# Reading a nanobody interface with Sm protein F

The target is eukaryotic Sm protein F, a subunit of the Sm ring in spliceosomal ribonucleoproteins.

Target sequence: MDRSQRGSPLNPKPFLTMLTGQLVIVKLKWGMEYKGILKSFDSYMNIQIDGAEEWERGVLKGKLDGTILIRCNNMLYIRGAEENGA

Starting nanobody: EVQLVESGGGLVQAGGSLRLFCAASGFKSPILMMAWLRQAPGKRREWVAYINDGGGTEYADSVRDRFTISRDNAKNTVSLQMNSLKPEDTAIYFCAAGQVYILDGDPDEDAFDHWGQGTQVTVSS

Predicted starting complex, target first:
């Protein structure tokens, strides 16, 4: 980023710490979404999600047992899901 | 309940300026990301700018250097200063908010879970 109007990258650790134990939605580069409880994250932004549901374009495609790992390089964004209901 | 209310839209001549405002209410947690998106007639909604709670900003290339997004965390307001307006900027401008961290690419509508009603901006030639 060499232009003055672009912000610095966010430090994700406070955000991920706040979301740990809460419901999140992760959008992947190929358009799939995973909705589940954020279990943990590492310093490279790889995350583990428990009880994940697979969603595609608003349609539930399946539910996964246990914990899945999502690698940072596959993610477009991660967001909290608890405020989606309003 | 969560609400976002936009204001400041209107009619302006090309080369002019407008400032849009958005007030957020009803959030139970600090808002991580606030943004402006716009929809021109017959077009898909596109992002314009976003700002995180620490003041980091990003802009779409089409508005860079002309638009400035800013926020007041204490009041949960976000504004968009639009300078050097062009007829191509004519659109309904929407305020959006969410607890989202964007890792890669430009955000689409799905990145945000709360939306305002929109405010019309019309730039005459």
């Amino acid at each position: 980023m060499d232009r003055s109007q672009r912000g610095s990258p966010l430090n994700p650790k406070p955000f991920l710490t706040m979301l740990t134990g809460q419901l999140v939605i992760v959008k992947l580069k190929w358009g799939m979404e995973y909705k589940g409880i954020l279990k943990s994250f590492d310093s490279y932004m790889n995350i583990q999600i428990d009880g994940a549901e697979e969603w595609e374009r608003g349609v539930l495609k399946g539910k996964l047992d246990g914990t899945i790992l999502i690698r940072c390089n596959n993610m477009l964004y991660i967001r909290g899901a608890e405020e989606n209901g309003a | 309940e969560v609400q976002l209310v936009e204001s400041g839209g209107g009619l302006v001549q090309a080369g002019g300026s407008l400032r849009l405002f958005c007030a957020a209410s009803g959030f139970k947690s600090p808002i991580l990301m606030m943004a402006w998106l716009r929809q021109a007639p017959g077009k898909r909604r596109e992002w314009v700018a976003y700002i995180n709670d620490g003041g980091g900003t990003e802009y779409a290339d089409s508005v860079r250097d002309r638009f400035t997004i800013s926020r007041d965390n204490a009041k949960n307001t976000v504004s968009l200063q639009m300078n050097s307006l062009k007829p191509e900027d004519t659109a309904i401008y929407f305020c959006a908010a969410g607890q989202v961290y964007i890792l890669d690419g430009d955000p689409d509508e799905d990145a945000f879970d709360h939306w305002g009603q929109g405010t019309q901006v019309t730039v005459s030639s």

Every structure and outcome here is a model's prediction, and none has been tested experimentally. Numbering runs sequentially along each chain, without an antibody scheme. Target residues are labelled as such, and all others belong to the nanobody.

The starting design lays its third binding loop, CDR3, along a target strand. Q99, Y101, L103 and D104 form backbone hydrogen bonds with the stretch from target L76 to G80, while the Y101 side chain nestles among target L10, P12, F15 and M45. D104, D108 and D113 form salt bridges with target K29, K27 and R79, respectively. CDR1 touches helical target F15, and CDR2 meets the target's N-terminal loop.

Each candidate is built on and compared with the baseline, the best design so far.

## 1. F27->I, L32->I, A111->P

In CDR1, F27 has no lasting target contact and L32 touches target F15. In CDR3, A111 rests on target Y77 and hydrogen-bonds to it through the backbone. The candidate ranks worse and is dropped.

I32 adds target M18, but P111 lacks the bond to target Y77, and D110 loses its backbone bond to target R79. Proline, rigid and without an amide hydrogen, may be responsible, though it is not tested alone.

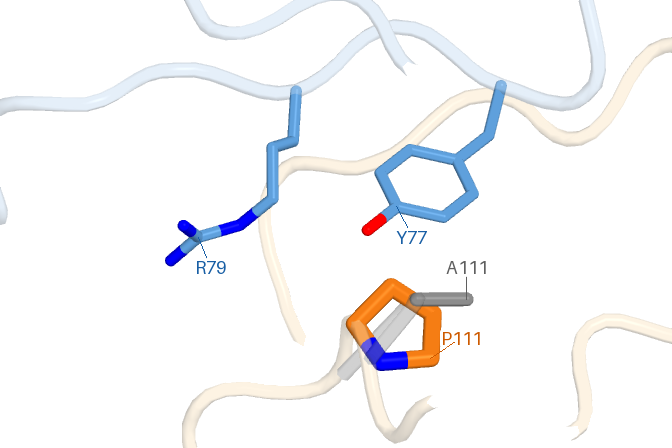
A111->P near target Y77 and R79, with the old side chain gray, the new one orange and target residues blue. Here and below, any dashes link polar atoms that lie close in one sampled model; the discussion ignores those that don't recur across predictions.

## 2. Q99->P

Q99 pairs its backbone with target G80. The replacement ranks about the same, so the baseline stays.

Proline keeps that bond and leans against target G80, which suggests that the pairing needs only this position's carbonyl.

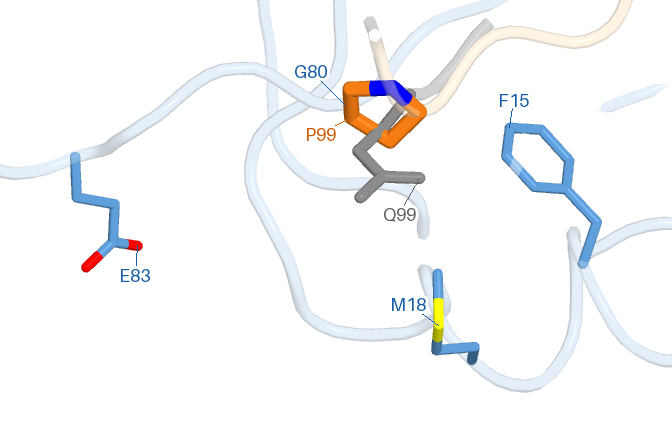
Q99->P with target F15, M18, G80 and E83.

## 3. D110->Y

D110 in CDR3 bonds through its backbone to target R79 and lies near the similarly charged target E33. Predicted binding is essentially unchanged, and aspartate stays.

Tyrosine preserves the bond and removes the like-charge pairing, while N52 gains contact with target G7. The repulsion apparently costs little.

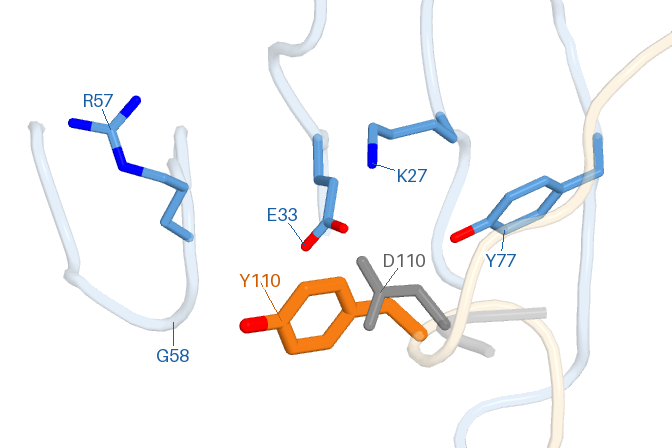
D110->Y near target K27, E33 and Y77.

## 4. E58->Y, Y101->M, D110->Y

E58 in CDR2 forms a salt bridge with target R6, Y101 occupies its hydrophobic pocket, and D110 bonds to target R79. The model finds this candidate about as likely to bind, and it is not adopted.

Y58 gives up the bridge and grazes target P9. M101 loses tyrosine's hydrogen bond to target L10 but adds packing against target L16 and I78, and Y110 adds a bond to target Y77. Gains and losses may cancel.

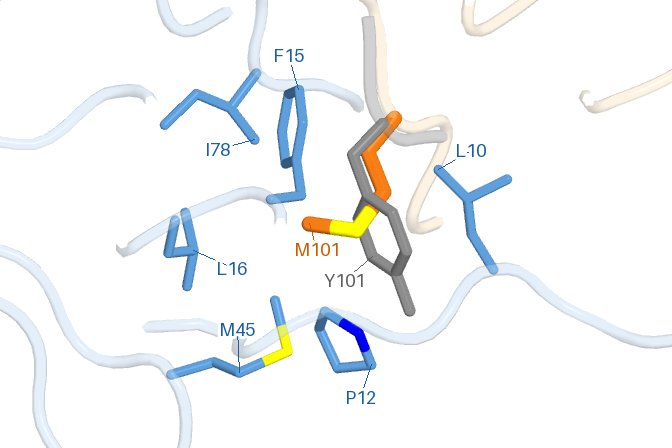
Y101->M among target L10, P12, F15, L16, M45 and I78.

## 5. T57->A, Y101->L, D104->S

T57 in CDR2 brushes target R6, Y101 fills the pocket, and D104 pairs with target K29. The ranking hardly moves, leaving the baseline in place.

L101 keeps target P12 and F15 but leaves target L10 and M45. S104 trades the salt bridge for a bond to the backbone of target M75. Backbone pairing along the strand survives, perhaps explaining the tolerance.

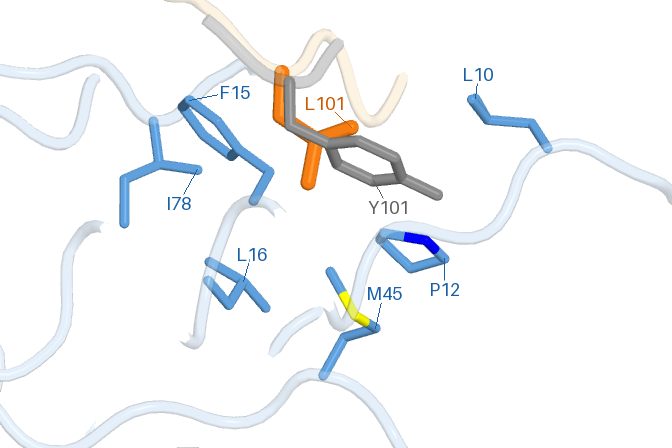
Y101->L with target L10, P12, F15 and M45.

## 6. L32->Y

L32 lies against target F15. With tyrosine, the nanobody is predicted to bind more tightly, and this becomes the baseline.

Y32 touches the same residue, so the contacts alone do not explain the gain. An aromatic ring may fit the phenylalanine better than leucine does.

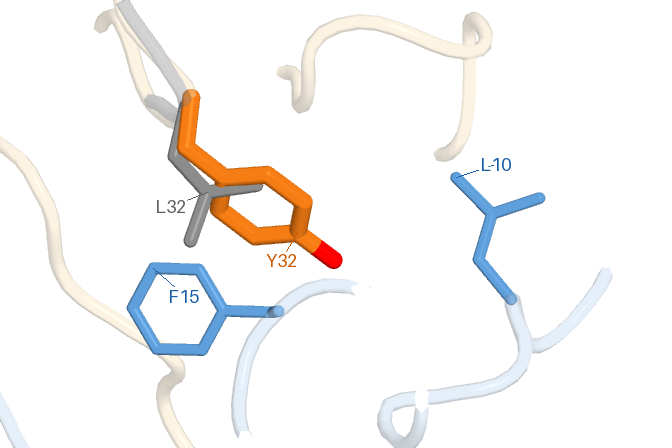
L32->Y beside target L10 and F15.

## 7. N52->D, E58->K, Q99->P

In this baseline, N52 in CDR2 touches target L10, E58 rests against target R6, and Q99 pairs with target G80. Together the replacements are expected to help, and all are carried forward.

The pose shifts. D52 bonds to the backbone of target N11, K58 lies against target L10, and T57 pairs with the backbone of target S8. P99 keeps its strand bond. A firmer hold on the N-terminal loop is a plausible cause, but no single replacement can be credited.

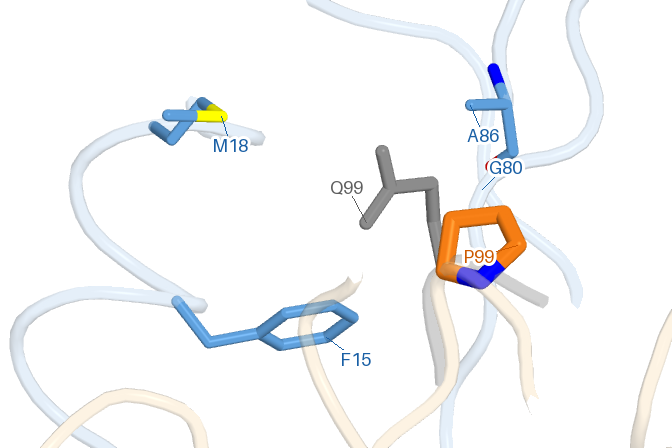
Q99->P with target F15, M18, G80 and A86.

## 8. M33->L, D53->N, P107->A

M33 in CDR1 only grazes target L10, and neither D53 in CDR2 nor P107 in CDR3 steadily touches the target. This candidate ranks far better and becomes the baseline.

L33 and Y50 now press against target L10, and A107 meets target Y77, while N53 still has no steady partner. Y32 gains a bond to the backbone of target N11 and P99 reaches target F15, although D104 loses its strand bond. Closer hydrophobic packing probably contributes, with the individual shares unresolved.

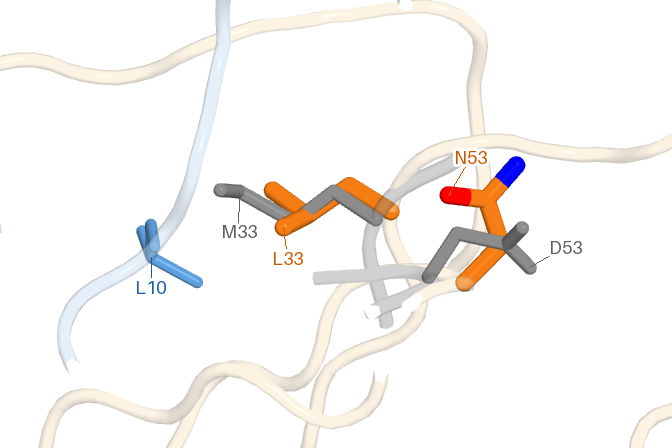
M33->L and D53->N, shown with target L10.

## 9. G56->S, P99->L, D108->L

G56 in CDR2 skims target S8 to L10, and P99 contacts target F15 and G80. D108 has a salt bridge to target K27 and a hydrogen bond to target Y77. The combination is predicted to destabilize the complex greatly and is discarded.

L99 adds target M18 and L19, but L108 loses its partners. The pose shifts, and Y32, D52 and T57 lose bonds to the N-terminal loop. Extra hydrophobic contact seems unable to repay these polar losses.

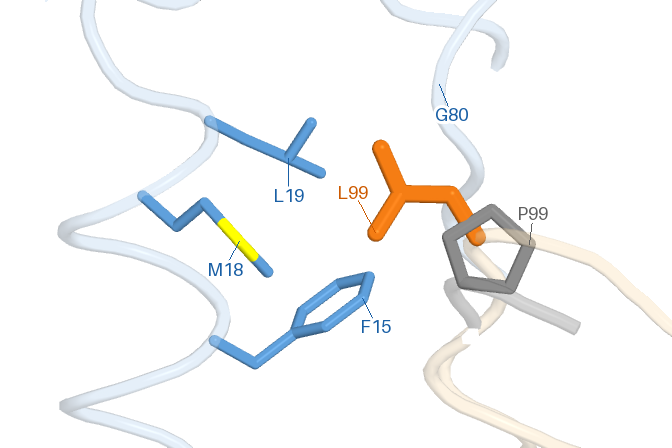
P99->L against target F15, M18, L19 and G80.

## 10. Y101->D

Y101 sits among target L10, P12, F15 and M45. Aspartate makes binding far less likely, by the model, so tyrosine stays.

D101 keeps its backbone bond to target I78 but no longer reaches target L10 or M45, and I102, A107 and D108 lose contact with target Y77. A short, charged side chain probably underfills the pocket and sheds water without finding a compensating partner.

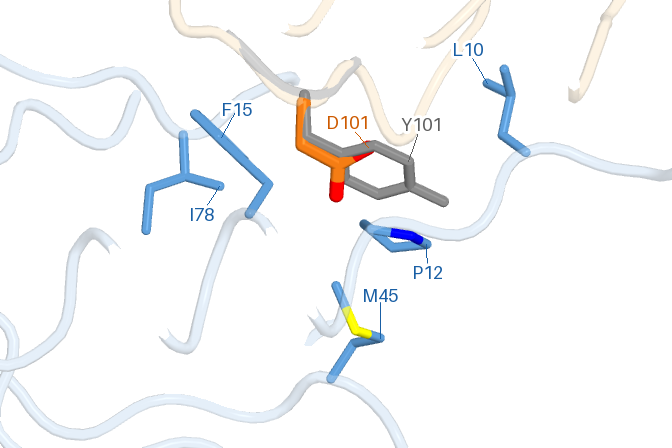
Y101->D among target L10, P12, F15, M45 and I78.

## 11. T57->A, Y101->L, D108->L

T57 pairs with target S8, Y101 occupies the pocket, and D108 holds target K27 and Y77. The candidate is predicted to bind much more weakly and is set aside.

A57 loses the backbone pairing, L101 stays in the pocket but misses target L10, and L108 has no lasting contact. The D104 bridge to target K29 also goes. Loosening both the loop and the lysine contacts could explain the large drop.

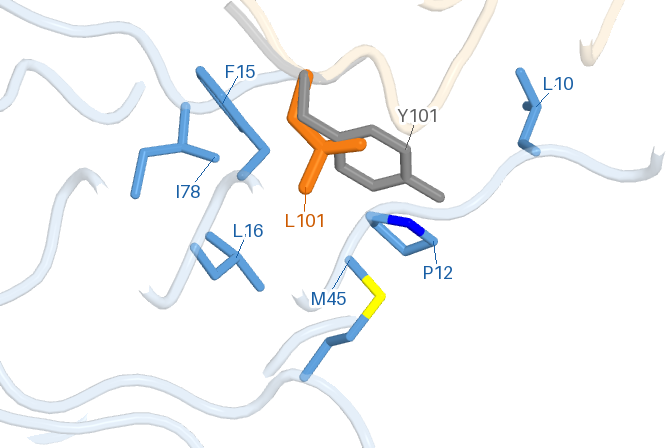
Y101->L with target L10, F15, L16, M45 and I78.

## 12. P99->L

P99 rests on target F15 and pairs with target G80. Leucine is expected to hurt, and proline is retained.

L99 preserves these contacts and adds target L19, so lost contacts do not explain the result. Proline's rigidity may help shape CDR3. The penalty is smaller than in candidate 9, suggesting that the other replacements there added harm.

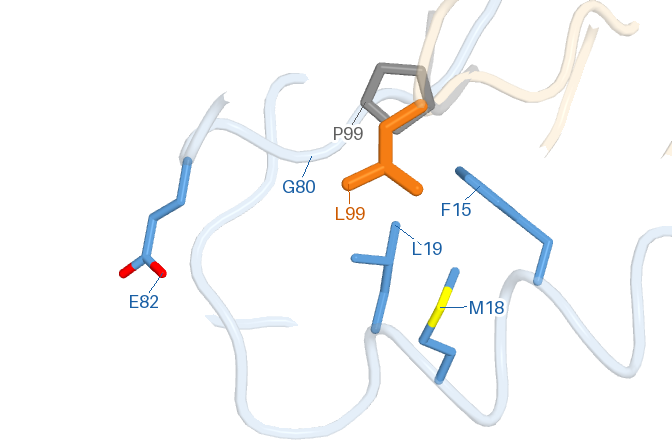
P99->L near target F15, M18, L19 and G80.

## 13. S29->K

S29 in CDR1 makes no consistent target contact. Predicted binding stays about level, and the baseline stands.

The lysine finds no partner either, so this position probably contributes little to the interface.

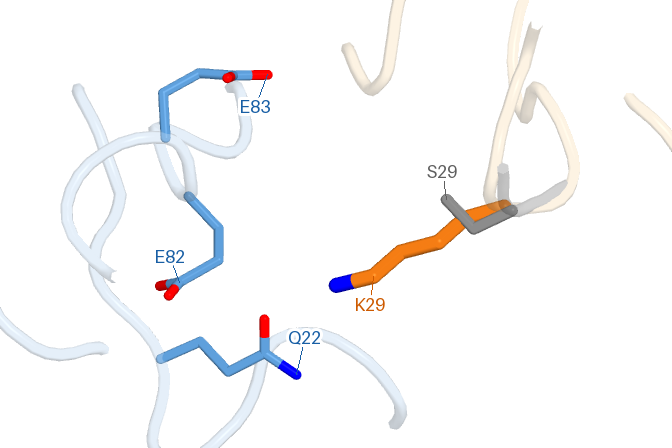
S29->K with target Q22, E82 and E83.

## 14. K58->I, V100->Q, D108->Q

K58 touches target L10, V100 in CDR3 lies against target Y77 and R79, and D108 engages target K27 and Y77. The candidate ranks far worse and is rejected.

The model cannot place this nanobody reliably, so no new contacts can be read. Making position 100 polar and neutralizing position 108 are both plausible causes.

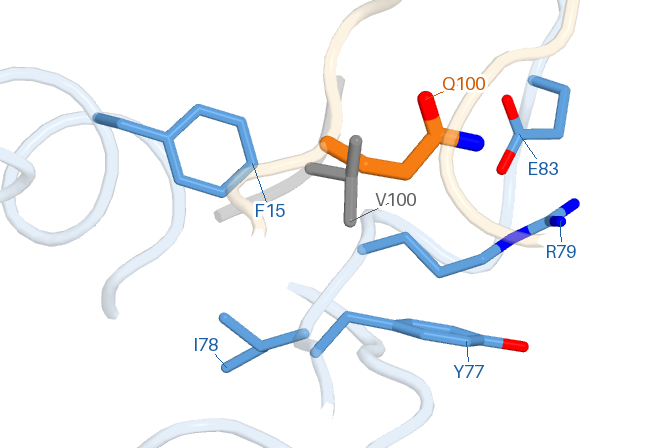
V100->Q with target F15, Y77, I78 and R79.

## 15. T57->M, D104->E, D113->W

T57 pairs with target S8, while D104 and D113 form salt bridges with target K29 and R79. The set is expected neither to help nor to hurt, and is not kept.

M57 preserves the backbone pairing and adds target Q5 and G7. E104 keeps its bridge, and W113 exchanges its own for contact with target G80, A81 and E82. Each role appears to be preserved or compensated.

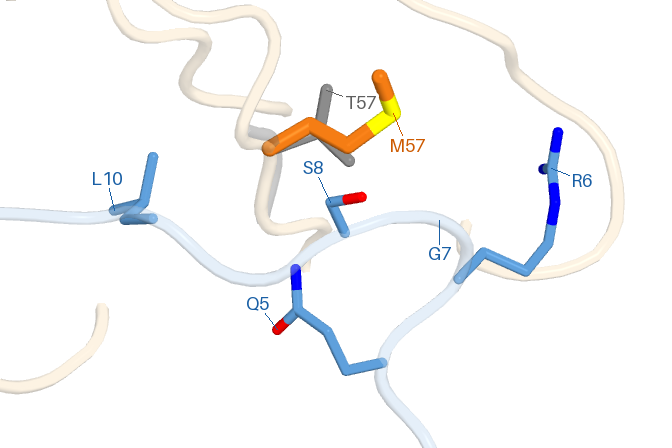
T57->M beside target Q5, R6, G7, S8 and L10.

## 16. T57->A, K58->N, Y101->L

T57 bonds to target S8, and both K58 and Y101 touch target L10. Weaker binding is predicted, so the baseline holds.

All those contacts disappear, although L101 still meets target P12 and F15. T57->A and Y101->L were tolerated in candidate 5, and may cost more now that the nanobody grips the N-terminal loop more closely. K58->N could also contribute.

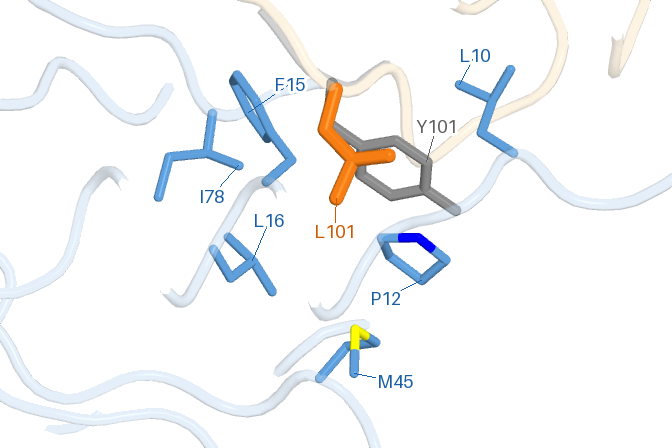
Y101->L with target L10, P12, F15, L16 and I78.

## 17. D52->N, T57->A, Y101->L

D52 contacts target L10 and N11, T57 pairs with target S8, and Y101 fills the pocket. By the model, this candidate is much less likely to bind, and it is dropped.

The pose shifts. N52 still touches target L10, but Y50, K58 and L101 do not, and the bonds to target S8 and N11 vanish. Comparison with candidate 16 suggests that D52 helps organize this region, although position 58 also differs.

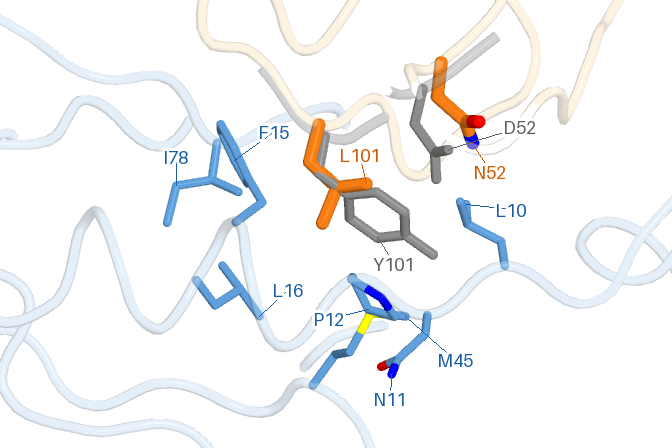
Y101->L and D52->N with target L10, N11, P12 and F15.

## 18. Y50->W, I51->D, D108->E

In CDR2, Y50 leans on target L10 and I51 brushes it. D108 holds target K27 and Y77. These replacements are expected to hurt badly, and none is kept.

The pose shifts, and none of the new residues steadily touches the target. D51 may disturb a normally buried position, W50 may be too bulky, and E108 may be too long despite keeping the charge. These effects cannot be separated.

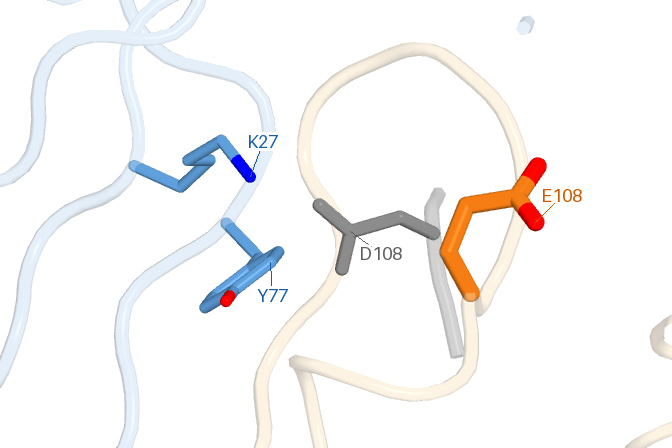
D108->E with target K27 and Y77.

## What this target wants from a binder

The best design is candidate 8, which carries L32->Y, M33->L, N52->D, D53->N, E58->K, Q99->P and P107->A. It ranks far better than the start, and its interface is predicted with confidence.

Final sequence: EVQLVESGGGLVQAGGSLRLFCAASGFKSPIYLMAWLRQAPGKRREWVAYIDNGGGTKYADSVRDRFTISRDNAKNTVSLQMNSLKPEDTAIYFCAAGPVYILDGDADEDAFDHWGQGTQVTVSS

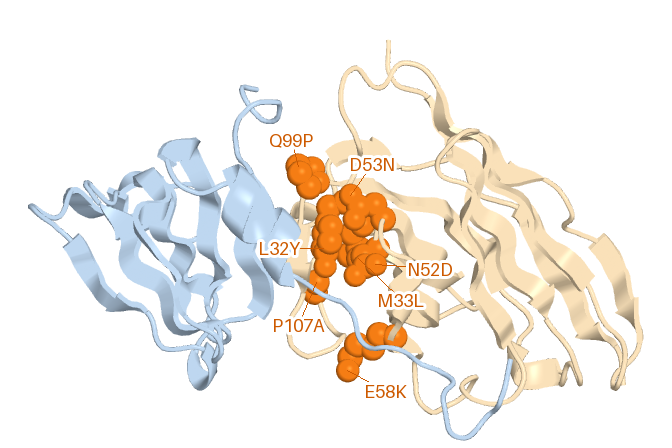
The final complex, with the target pale blue, the nanobody pale orange and side chains that differ from the start as orange spheres.

The predictions favor a CDR3 whose backbone pairs with target L76, I78 and G80. Position 101 suits a large, uncharged side chain, such as tyrosine, that spans the pocket from target L10 to M45. Proline is preferred to leucine at 99, and the nonpolar V100, I102, A107 and A111 cover target Y77.

They also favor tyrosine at 32 against target F15, and a close hold on the N-terminal loop. L33, Y50, D52 and K58 surround target L10, while Y32, D52 and the backbone at 57 hydrogen-bond to the loop's main chain.

Acidic residues complement target K27, K29 and R79. Aspartate at 108 looks worth keeping, since every candidate replacing it ranks far worse, though it is never changed alone. Positions 104, 110 and 113 appear more tolerant.

The predictions argue against aspartate in the pocket, combinations that loosen the N-terminal loop and, less certainly, proline at 111, where the backbone bonds to the target in the starting design.